# Minibinder design against a gammaproteobacterial DNA gyrase inhibitor

Target, a DNA gyrase inhibitor from Gammaproteobacteria: MIDYRRRLIPVLRALEQDPDLSIEALAERACLSLYHFHRVFTAVAGEAPGEMCRRLRMQRAAWQLCYTDASITAIALGAGLGSSQAFAKAFRRYYGCTPGAFRSDKSKNGHLESKDGHAWDGPSPYAEGHSSARSNTMKTVEMDARTLAYIRVTGPYGEGYDAVCGRLHQWAAARRLEGGEWIFIYHDNPEVTPPAQCRTDIGITVPPQTRGEGEVETQLIPAGRYAQSRYLITDRNQYGPRWQEHVGDIVAAGLEFGSGPCFELYHSVSNDPLRDDVSFCSSVR

Starting binder: GMTSEELYQQFKRELDVIFENMEKYGKEKSAEMLQEVKARLEAERGNLTPIQYFFVSMYTRILQKML

Predicted complex (target, then binder):
């Protein structure tokens, strides 16, 4: 039995010693793939690891403004921002004022308080005792292999999907294959992959002998053991929290992530009103 | 009294004890110990730097999720 939550303590210790560690380096310290680290961390900590790192760097920048004579340009560079202007915009979001104003406010030099620190102190939506919002549907299932006919979309997640779904449906209908299962596979972590480079496979299951044509390719979703949680999604902002819940349930059950894919399996969809009956599936050992 | 650094190290040591002995103590004892640390952390928040509080509070949150 594996408890991925225990692996997050070495991550905190590493960050204490080097607040500039990359998300990739943190995932390595947790002995997790970048994909699984992001999801495990978000499920346990209640915020994405990149968001946490940015908040920590802003707290350090605030300290430097109050207790050193370093230039705002030097502080901006040390915070990982490419210009004083980008830093000032980010800093204003975190502290409500410009870095210059923050530095010159002598009455407040001892009051370094992060907005994210306040949010962090609040109840986690995933804390024990958080009640009526949880669906508690996660189970392990043995799935047969599936051949997926798909179109790969490159770009920000959620953009352009309707047009691609339409083209894939027409491809499938022309071949009397439109009765297959719809599956979406997300390959990249948007915190480390530029949004324009993020990859989504939008697909429909087809017979094993089916050949791709044009923009439509085929791939195998392997047979094996999967953790599956089924949700009714009525608002697009529910996808994130439900994925966090699904991963949290896997971690709480002590399941080990497998080498197979993680995907959304659609049972039915409606766009007006939005009603997606979808299973989140993650390969486990 | 104690400096902020001494207080920070004290909190880290107490949380390390819980972390390393959680199986030995069991869930109820560990949760009681963690709750006492969390209460003291909030009482002492003004005596820690924001960065020290950041790391101690994150540590308590992860331990809470393990219980």
């Amino acid at each position: 039995m594996i408890d991925y939550r225990r692996r997050l303590i070495p991550v905190l210790r590493a960050l204490e010693q080097d607040p500039d560690l990359s998300i990739e380096a943190l995932a390595e310290r947790a002995c997790l793939s970048l994909y699984h680290f992001h999801r495990v961390f978000t499920a346990v900590a209640g915020e994405a690891p990149g968001e946490m790192c940015r908040r920590l760097r802003m707290q350090r920048a605030a300290w430097q403004l109050c207790y050193t004579d370093a230039s705002i340009t030097a502080i901006a560079l040390g915070a990982g921002l490419g210009s004083s202007q980008a830093f000032a915009k980010a800093f204003r979001r975190y502290y409500g004022c410009t870095p210059g104003a923050f530095r010159s406010d002598k009455s407040k030099n001892g009051h370094l308080e992060s907005k994210d620190g306040h949010a962090w102190d609040g109840p986690s939506p995933y804390a024990e005792g958080h009640s009526s919002a949880r669906s508690n549907t996660m189970k392990t299932v043995e799935m047969d292999a599936r051949t997926l006919a798909y179109i790969r979309v490159t770009g920000p997640y959620g953009e352009g999907y309707d047009a691609v779904c339409g083209r894939l449906h027409q491809w499938a209908a022309a071949r009397r294959l439109e009765g297959g299962e719809w599956i979406f596979i997300y390959h990249d972590n948007p915190e480390v992959t530029p949004p324009a480079q993020c990859r989504t496979d939008i697909g429909i299951t087809v017979p094993p002998q089916t050949r791709g044509e044009g923009e439509v390719e085929t791939q195998l979703i392997p047979a094996g053991r999967y953790a599956q949680s089924r949700y009714l999604i009525t608002d697009r902002n529910q996808y994130g929290p439900r994925w966090q819940e699904h991963v949290g349930d896997i971690v709480a059950a002590g399941l080990e992530f497998g080498s197979g894919p993680c995907f959304e399996l659609y049972h039915s969809v409606s766009n007006d009103p939005l009603r997606d009956d979808v299973s989140f599936c993650s390969s486990v050992r | 009294g104690m400096t902020s650094e001494e207080l920070y190290q004290q909190f880290k040591r107490e949380l390390d004890v819980i972390f390393e002995n959680m199986e030995k103590y069991g869930k109820e004892k560990s949760a009681e110990m963690l709750q006492e640390v969390k209460a003291r952390l909030e009482a002492e928040r003004g005596n820690l730097t924001p960065i020290q509080y950041f790391f101690v509070s994150m540590y308590t949150r992860i331990l809470q999720k393990m219980l």

All structures and binding effects here are computed, and none was measured experimentally.

## 1. Arg45Leu

Grafting Arg45Leu onto the starting binder, our first template, is predicted to loosen its grip. Arg45, in helix 2, forms a salt bridge with target Asp121. Leucine instead packs against target Ala119 and makes a backbone-mediated hydrogen bond with His111, while binder Ile51 and Phe55 lose touch with target Leu56. The new contacts apparently do not repay the lost charge pair and packing.

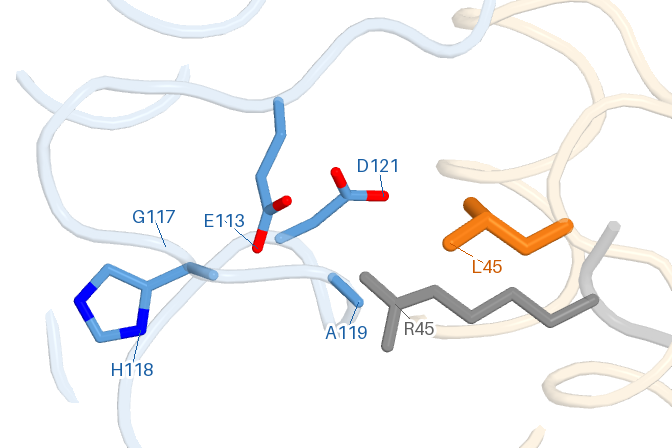
Arg45Leu near target Ala119 and Asp121, with the old side chain gray, the new one orange and target residues blue. Each close-up shows one of several predicted models, with close polar atoms joined by dashes; the text goes by what most predictions agree on, which may be fewer bonds.

## 2. Gly46Ala/Lys65Ser

The Gly46Ala/Lys65Ser variant shows improved predicted binding and becomes the template. Neither glycine nor alanine at position 46 holds a steady target contact here, though alanine generally stabilizes helices. In helix 3, Ser65 keeps the backbone hydrogen bond with target Arg5 but gives up lysine's packing on Val44. Binder Arg61 gains a hydrogen bond to the target's Asp121 backbone. This design alone cannot divide the credit between the mutations.

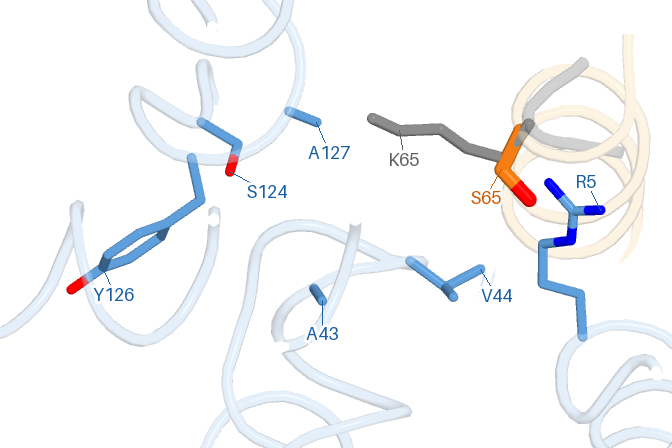
Lys65Ser near target Arg5 and Val44.

## 3. Arg61Glu

For Arg61Glu, we'd expect binding to be far weaker than the template's. Arg61, in helix 3, hydrogen-bonds to the backbone of target Ala45 and Asp121 and pairs with Glu47, despite the like charge of target Arg55 nearby. The mutant cannot be placed reliably on the target. Glutamate plausibly fails because it cannot donate those hydrogen bonds and would repel Glu47.

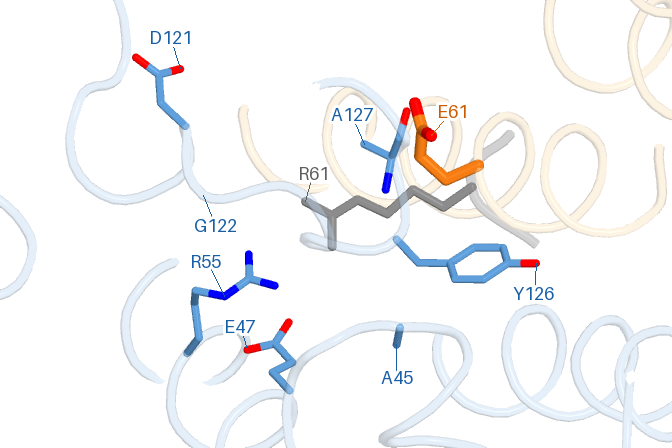
Arg61Glu with target Ala45, Glu47, Arg55 and Asp121.

## 4. Ser65Lys

The Ser65Lys variant loses predicted affinity. Lysine retains the backbone bond with target Arg5 and recovers its packing on Val44, but binder Arg61 loses its bond to the Asp121 backbone. Because Ala46 is still present, this reversion shows that serine itself contributes. A small side chain may simply fit better at this end of helix 3.

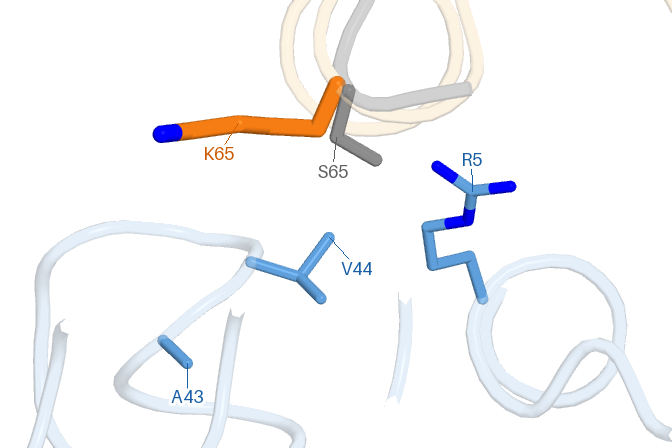
Ser65Lys beside target Arg5, Ala43 and Val44.

## 5. Phe19Tyr/Ser57Asp

Adding Phe19Tyr/Ser57Asp to the template loosens its modelled grip. In helix 1, Tyr19 preserves phenylalanine's packing on target Arg6 and Ile9 and adds a hydrogen bond to Arg6. Ser57 only grazes target Asp121, and Asp57 has no stable partner. The binder shifts, gaining packing on target Leu12 but losing it on Phe41, Leu56 and Arg60. Placing an acid near Asp121 may be costly, but either mutation could be responsible.

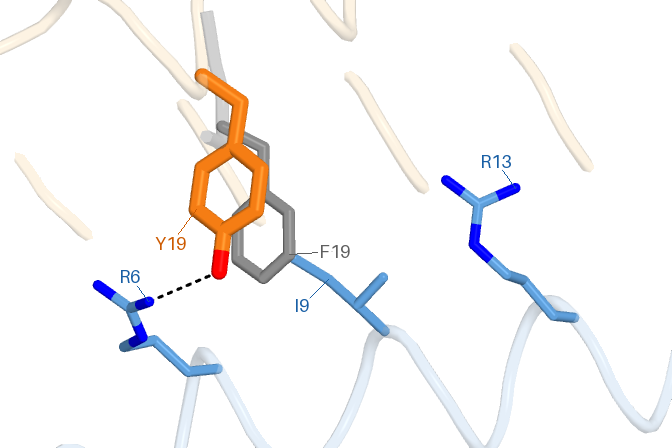
Phe19Tyr with target Arg6, Ile9 and Arg13.

## 6. Phe19Leu

The Phe19Leu variant shows reduced binding in the prediction. Leucine still touches target Arg6 but no longer reaches Ile9, suggesting that the larger ring is needed to cover both. Elsewhere, binder Tyr53 gains a hydrogen bond to target Asp121 and Arg61 loses one, while binder Glu42 comes unfavorably close to that acid.

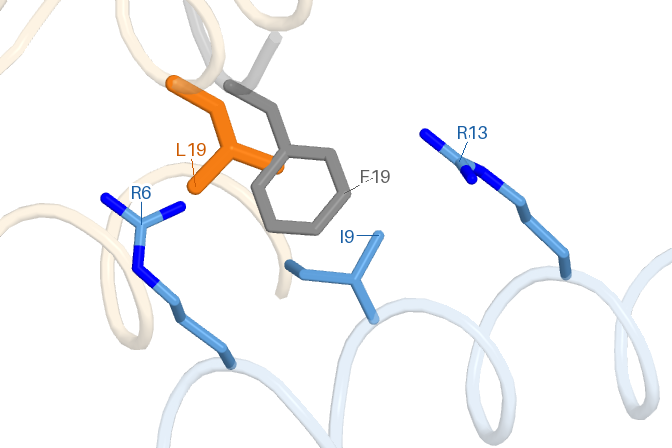
Phe19Leu with target Arg6, Ile9 and Arg13.

## 7. Tyr53Gln/Arg61Asn

We'd expect Tyr53Gln/Arg61Asn to bind more weakly than the template. Tyr53 rests against target Asp121, whereas glutamine packs on Trp120. Asn61 merely brushes target Ser124, giving up arginine's backbone bonds and its salt bridge with Glu47. Asparagine is probably too short to serve here, though the two mutations' effects are not separated.

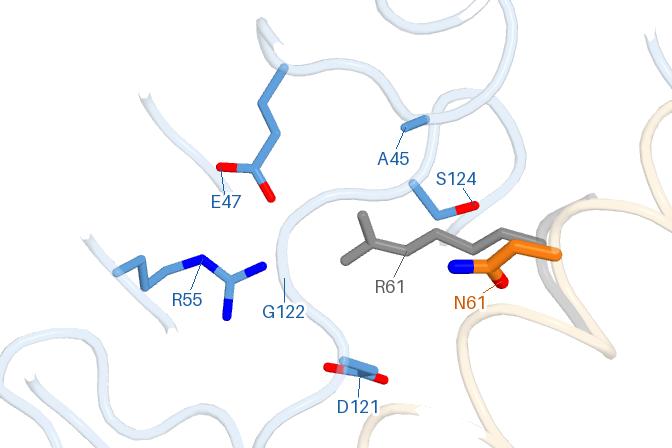
Arg61Asn with target Ala45, Glu47, Asp121 and Ser124.

## 8. Arg45Ile/Ser65Glu

The Arg45Ile/Ser65Glu variant loses a great deal of predicted affinity. Arg45 has only slight contact with target Asp121 in this template, and isoleucine makes no lasting contact. Glu65 keeps the backbone bond with target Arg5 and packs on Val44, as lysine did. Binder Phe55 loses target Leu56, and Met58 loses Phe41. Both mutations resemble earlier unfavorable ones, but these contacts do not readily explain so large a drop.

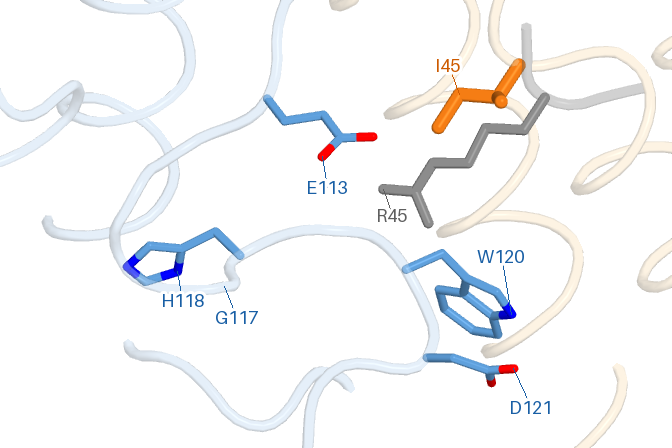
Arg45Ile near target His118, Trp120 and Asp121.

## 9. Tyr59Gln/Arg61Phe

Grafting Tyr59Gln/Arg61Phe onto the template is predicted to loosen its grip sharply. No dependable binding arrangement emerges, so new contacts cannot be read. The mutations remove both the ring that covers target Ile9 and the arginine that engages Glu47 and the nearby backbone. Either loss could matter.

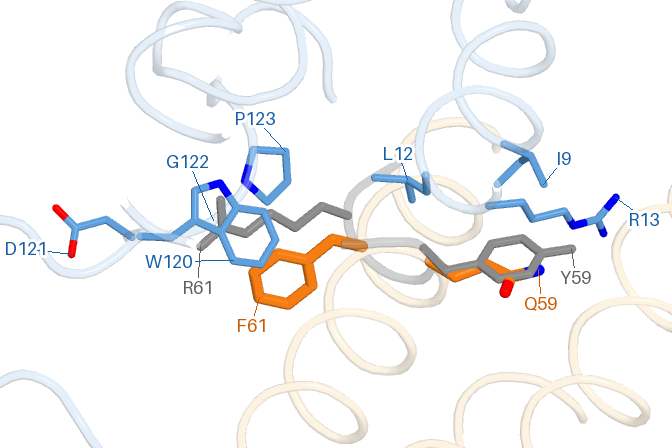
Tyr59Gln/Arg61Phe with target Ile9, Arg13, Trp120 and Asp121.

## 10. Phe54Glu

The Phe54Glu variant shows greatly reduced computed binding. Phe54, in helix 3, lies against target Met52, Arg55 and Leu56. Glutamate exchanges that packing for a salt bridge with Arg55, and binder Phe55 and Met58 lose their contacts with Leu56 and Phe41, respectively. The charge pair seems a poor substitute for covering a largely hydrophobic patch.

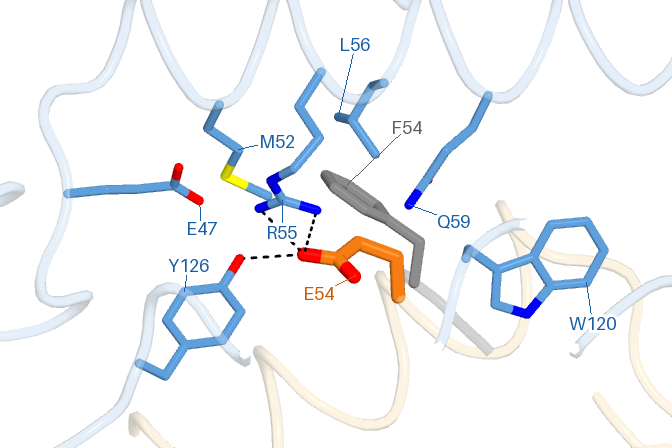
Phe54Glu with target Met52, Arg55 and Leu56.

## 11. Ile51Trp/Ser65Tyr

For Ile51Trp/Ser65Tyr, we'd expect weaker binding than the template's. Trp51 keeps isoleucine's contact with target Leu56 but not with Arg60. Tyr65 trades the bond with target Arg5 for packing on Val44, Gly248 and Val251 and hydrogen bonds to Arg134 and the Gly248 backbone. The binder moves, bringing its Lys12 near the like-charged target Arg13. The extra bulk, at either position, may disturb the overall fit.

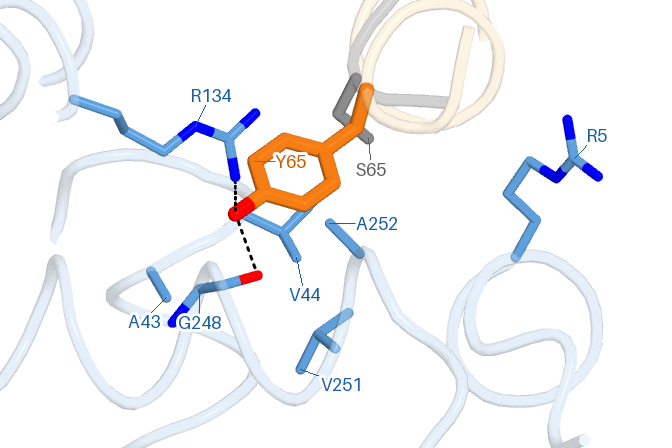
Ser65Tyr with target Val44, Arg134, Gly248 and Val251.

## 12. Pro50Asp/Phe54Glu

The Pro50Asp/Phe54Glu variant loses modelled affinity, though less than Phe54Glu alone. Like proline, Asp50 only skims target Gln59. Glu54 pairs with target Arg55, hydrogen-bonds to Gln59 and packs on Trp120, but again leaves Met52 and Leu56. Asp50 appears to soften the penalty indirectly, without making up for the missing ring.

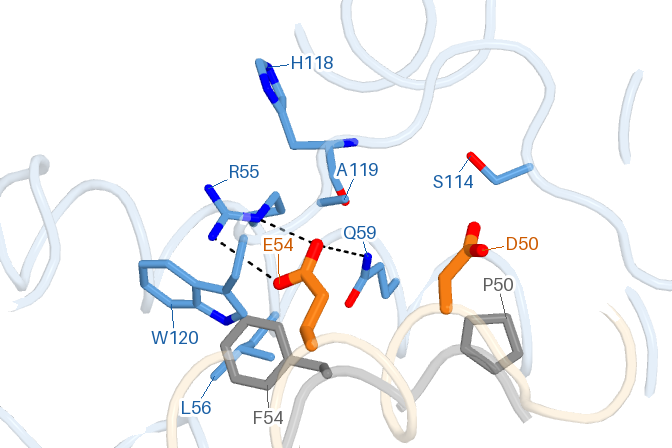
Pro50Asp/Phe54Glu with target Arg55, Leu56, Gln59 and Trp120.

## 13. Phe55Leu

Introducing Phe55Leu tightens the predicted grip, and this design becomes the template. Phe55 contacts target Leu15, Glu16 and Leu56, whereas leucine contacts Leu12 and Glu16. The binder repositions, and its Tyr59 also reaches Leu12. The smaller hydrophobic side chain may let helix 3 seat better. Binder Ile51 loses target Arg60 and Arg61 loses its bond to the Asp121 backbone, so neither contact appears essential.

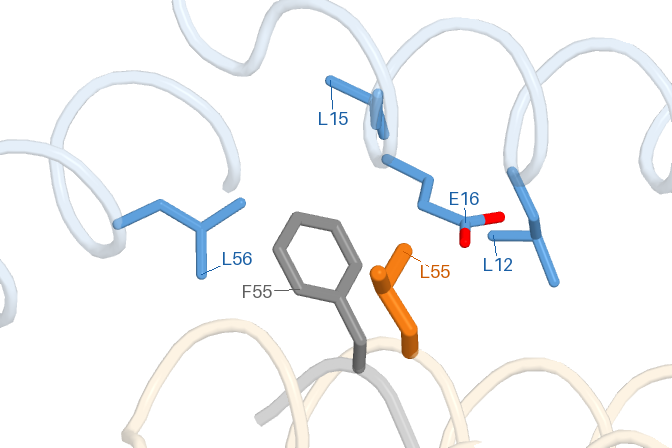
Phe55Leu among target Leu12, Leu15, Glu16 and Leu56.

## 14. Ser57Ile

The Ser57Ile variant shows essentially unchanged predicted binding, and the template stays. Serine now packs against target Tyr126, while isoleucine only brushes Trp120, a residue that binder Phe54 also picks up. These small exchanges seem to cancel.

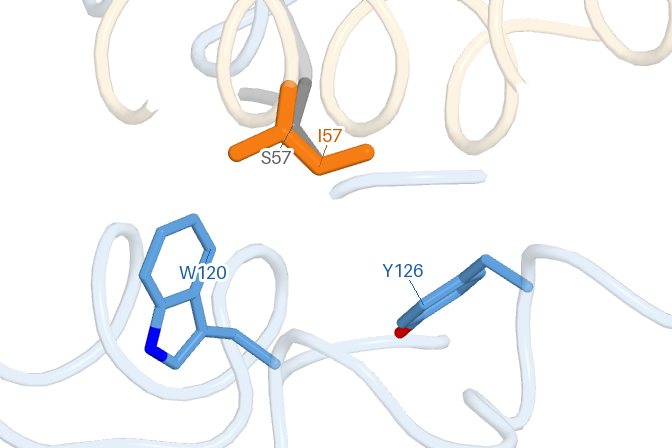
Ser57Ile near target Trp120 and Tyr126.

## What the target favors

The best design is design 13, which carries Gly46Ala/Phe55Leu/Lys65Ser and is predicted to bind far better than the starting binder.

Final binder: GMTSEELYQQFKRELDVIFENMEKYGKEKSAEMLQEVKARLEAERANLTPIQYFLVSMYTRILQSML

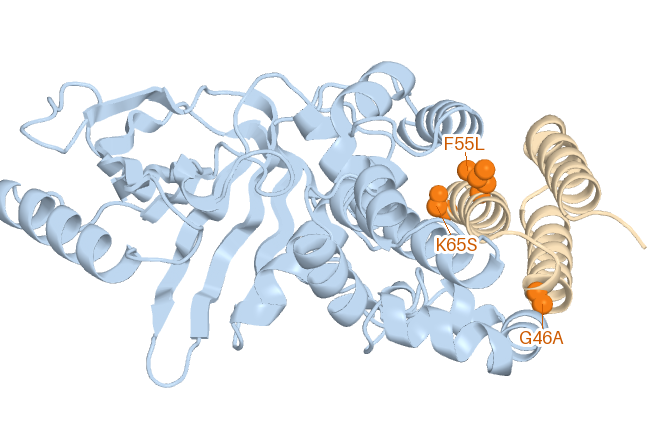
The final complex, with the target pale blue, the binder pale orange and side chains that differ from the start as orange spheres.

The predictions favor a hydrophobic face on binder helix 3. In the final model, Ile51 and Phe54 cover target Leu56, with Phe54 also on Met52, while Leu55, Met58, Tyr59 and Ile62 gather around target Leu12. Position 54 does best with its aromatic ring and position 55 with the smaller leucine. From helix 1, Phe19 spans target Arg6 and Ile9, and Tyr8 and Lys12 make polar contacts with Glu16, although those two were never varied.

Arginine is favored at binder position 45, opposite target Asp121, and at position 61, where it finally bonds to the target's Val44 backbone and packs on Ala45 and Tyr126. Small serine suits position 65 beside target Arg5. Ala46 ends up against target Ser114 and Lys115, but its own contribution is untested, and position 57 tolerates serine or isoleucine.

The predictions argue against acids at 54 or 61, aliphatic replacements for Arg45, shrinking Phe19 and enlarging Ser65. An added salt bridge or hydrogen bond does not pay in these designs when it comes at the expense of the central hydrophobic packing.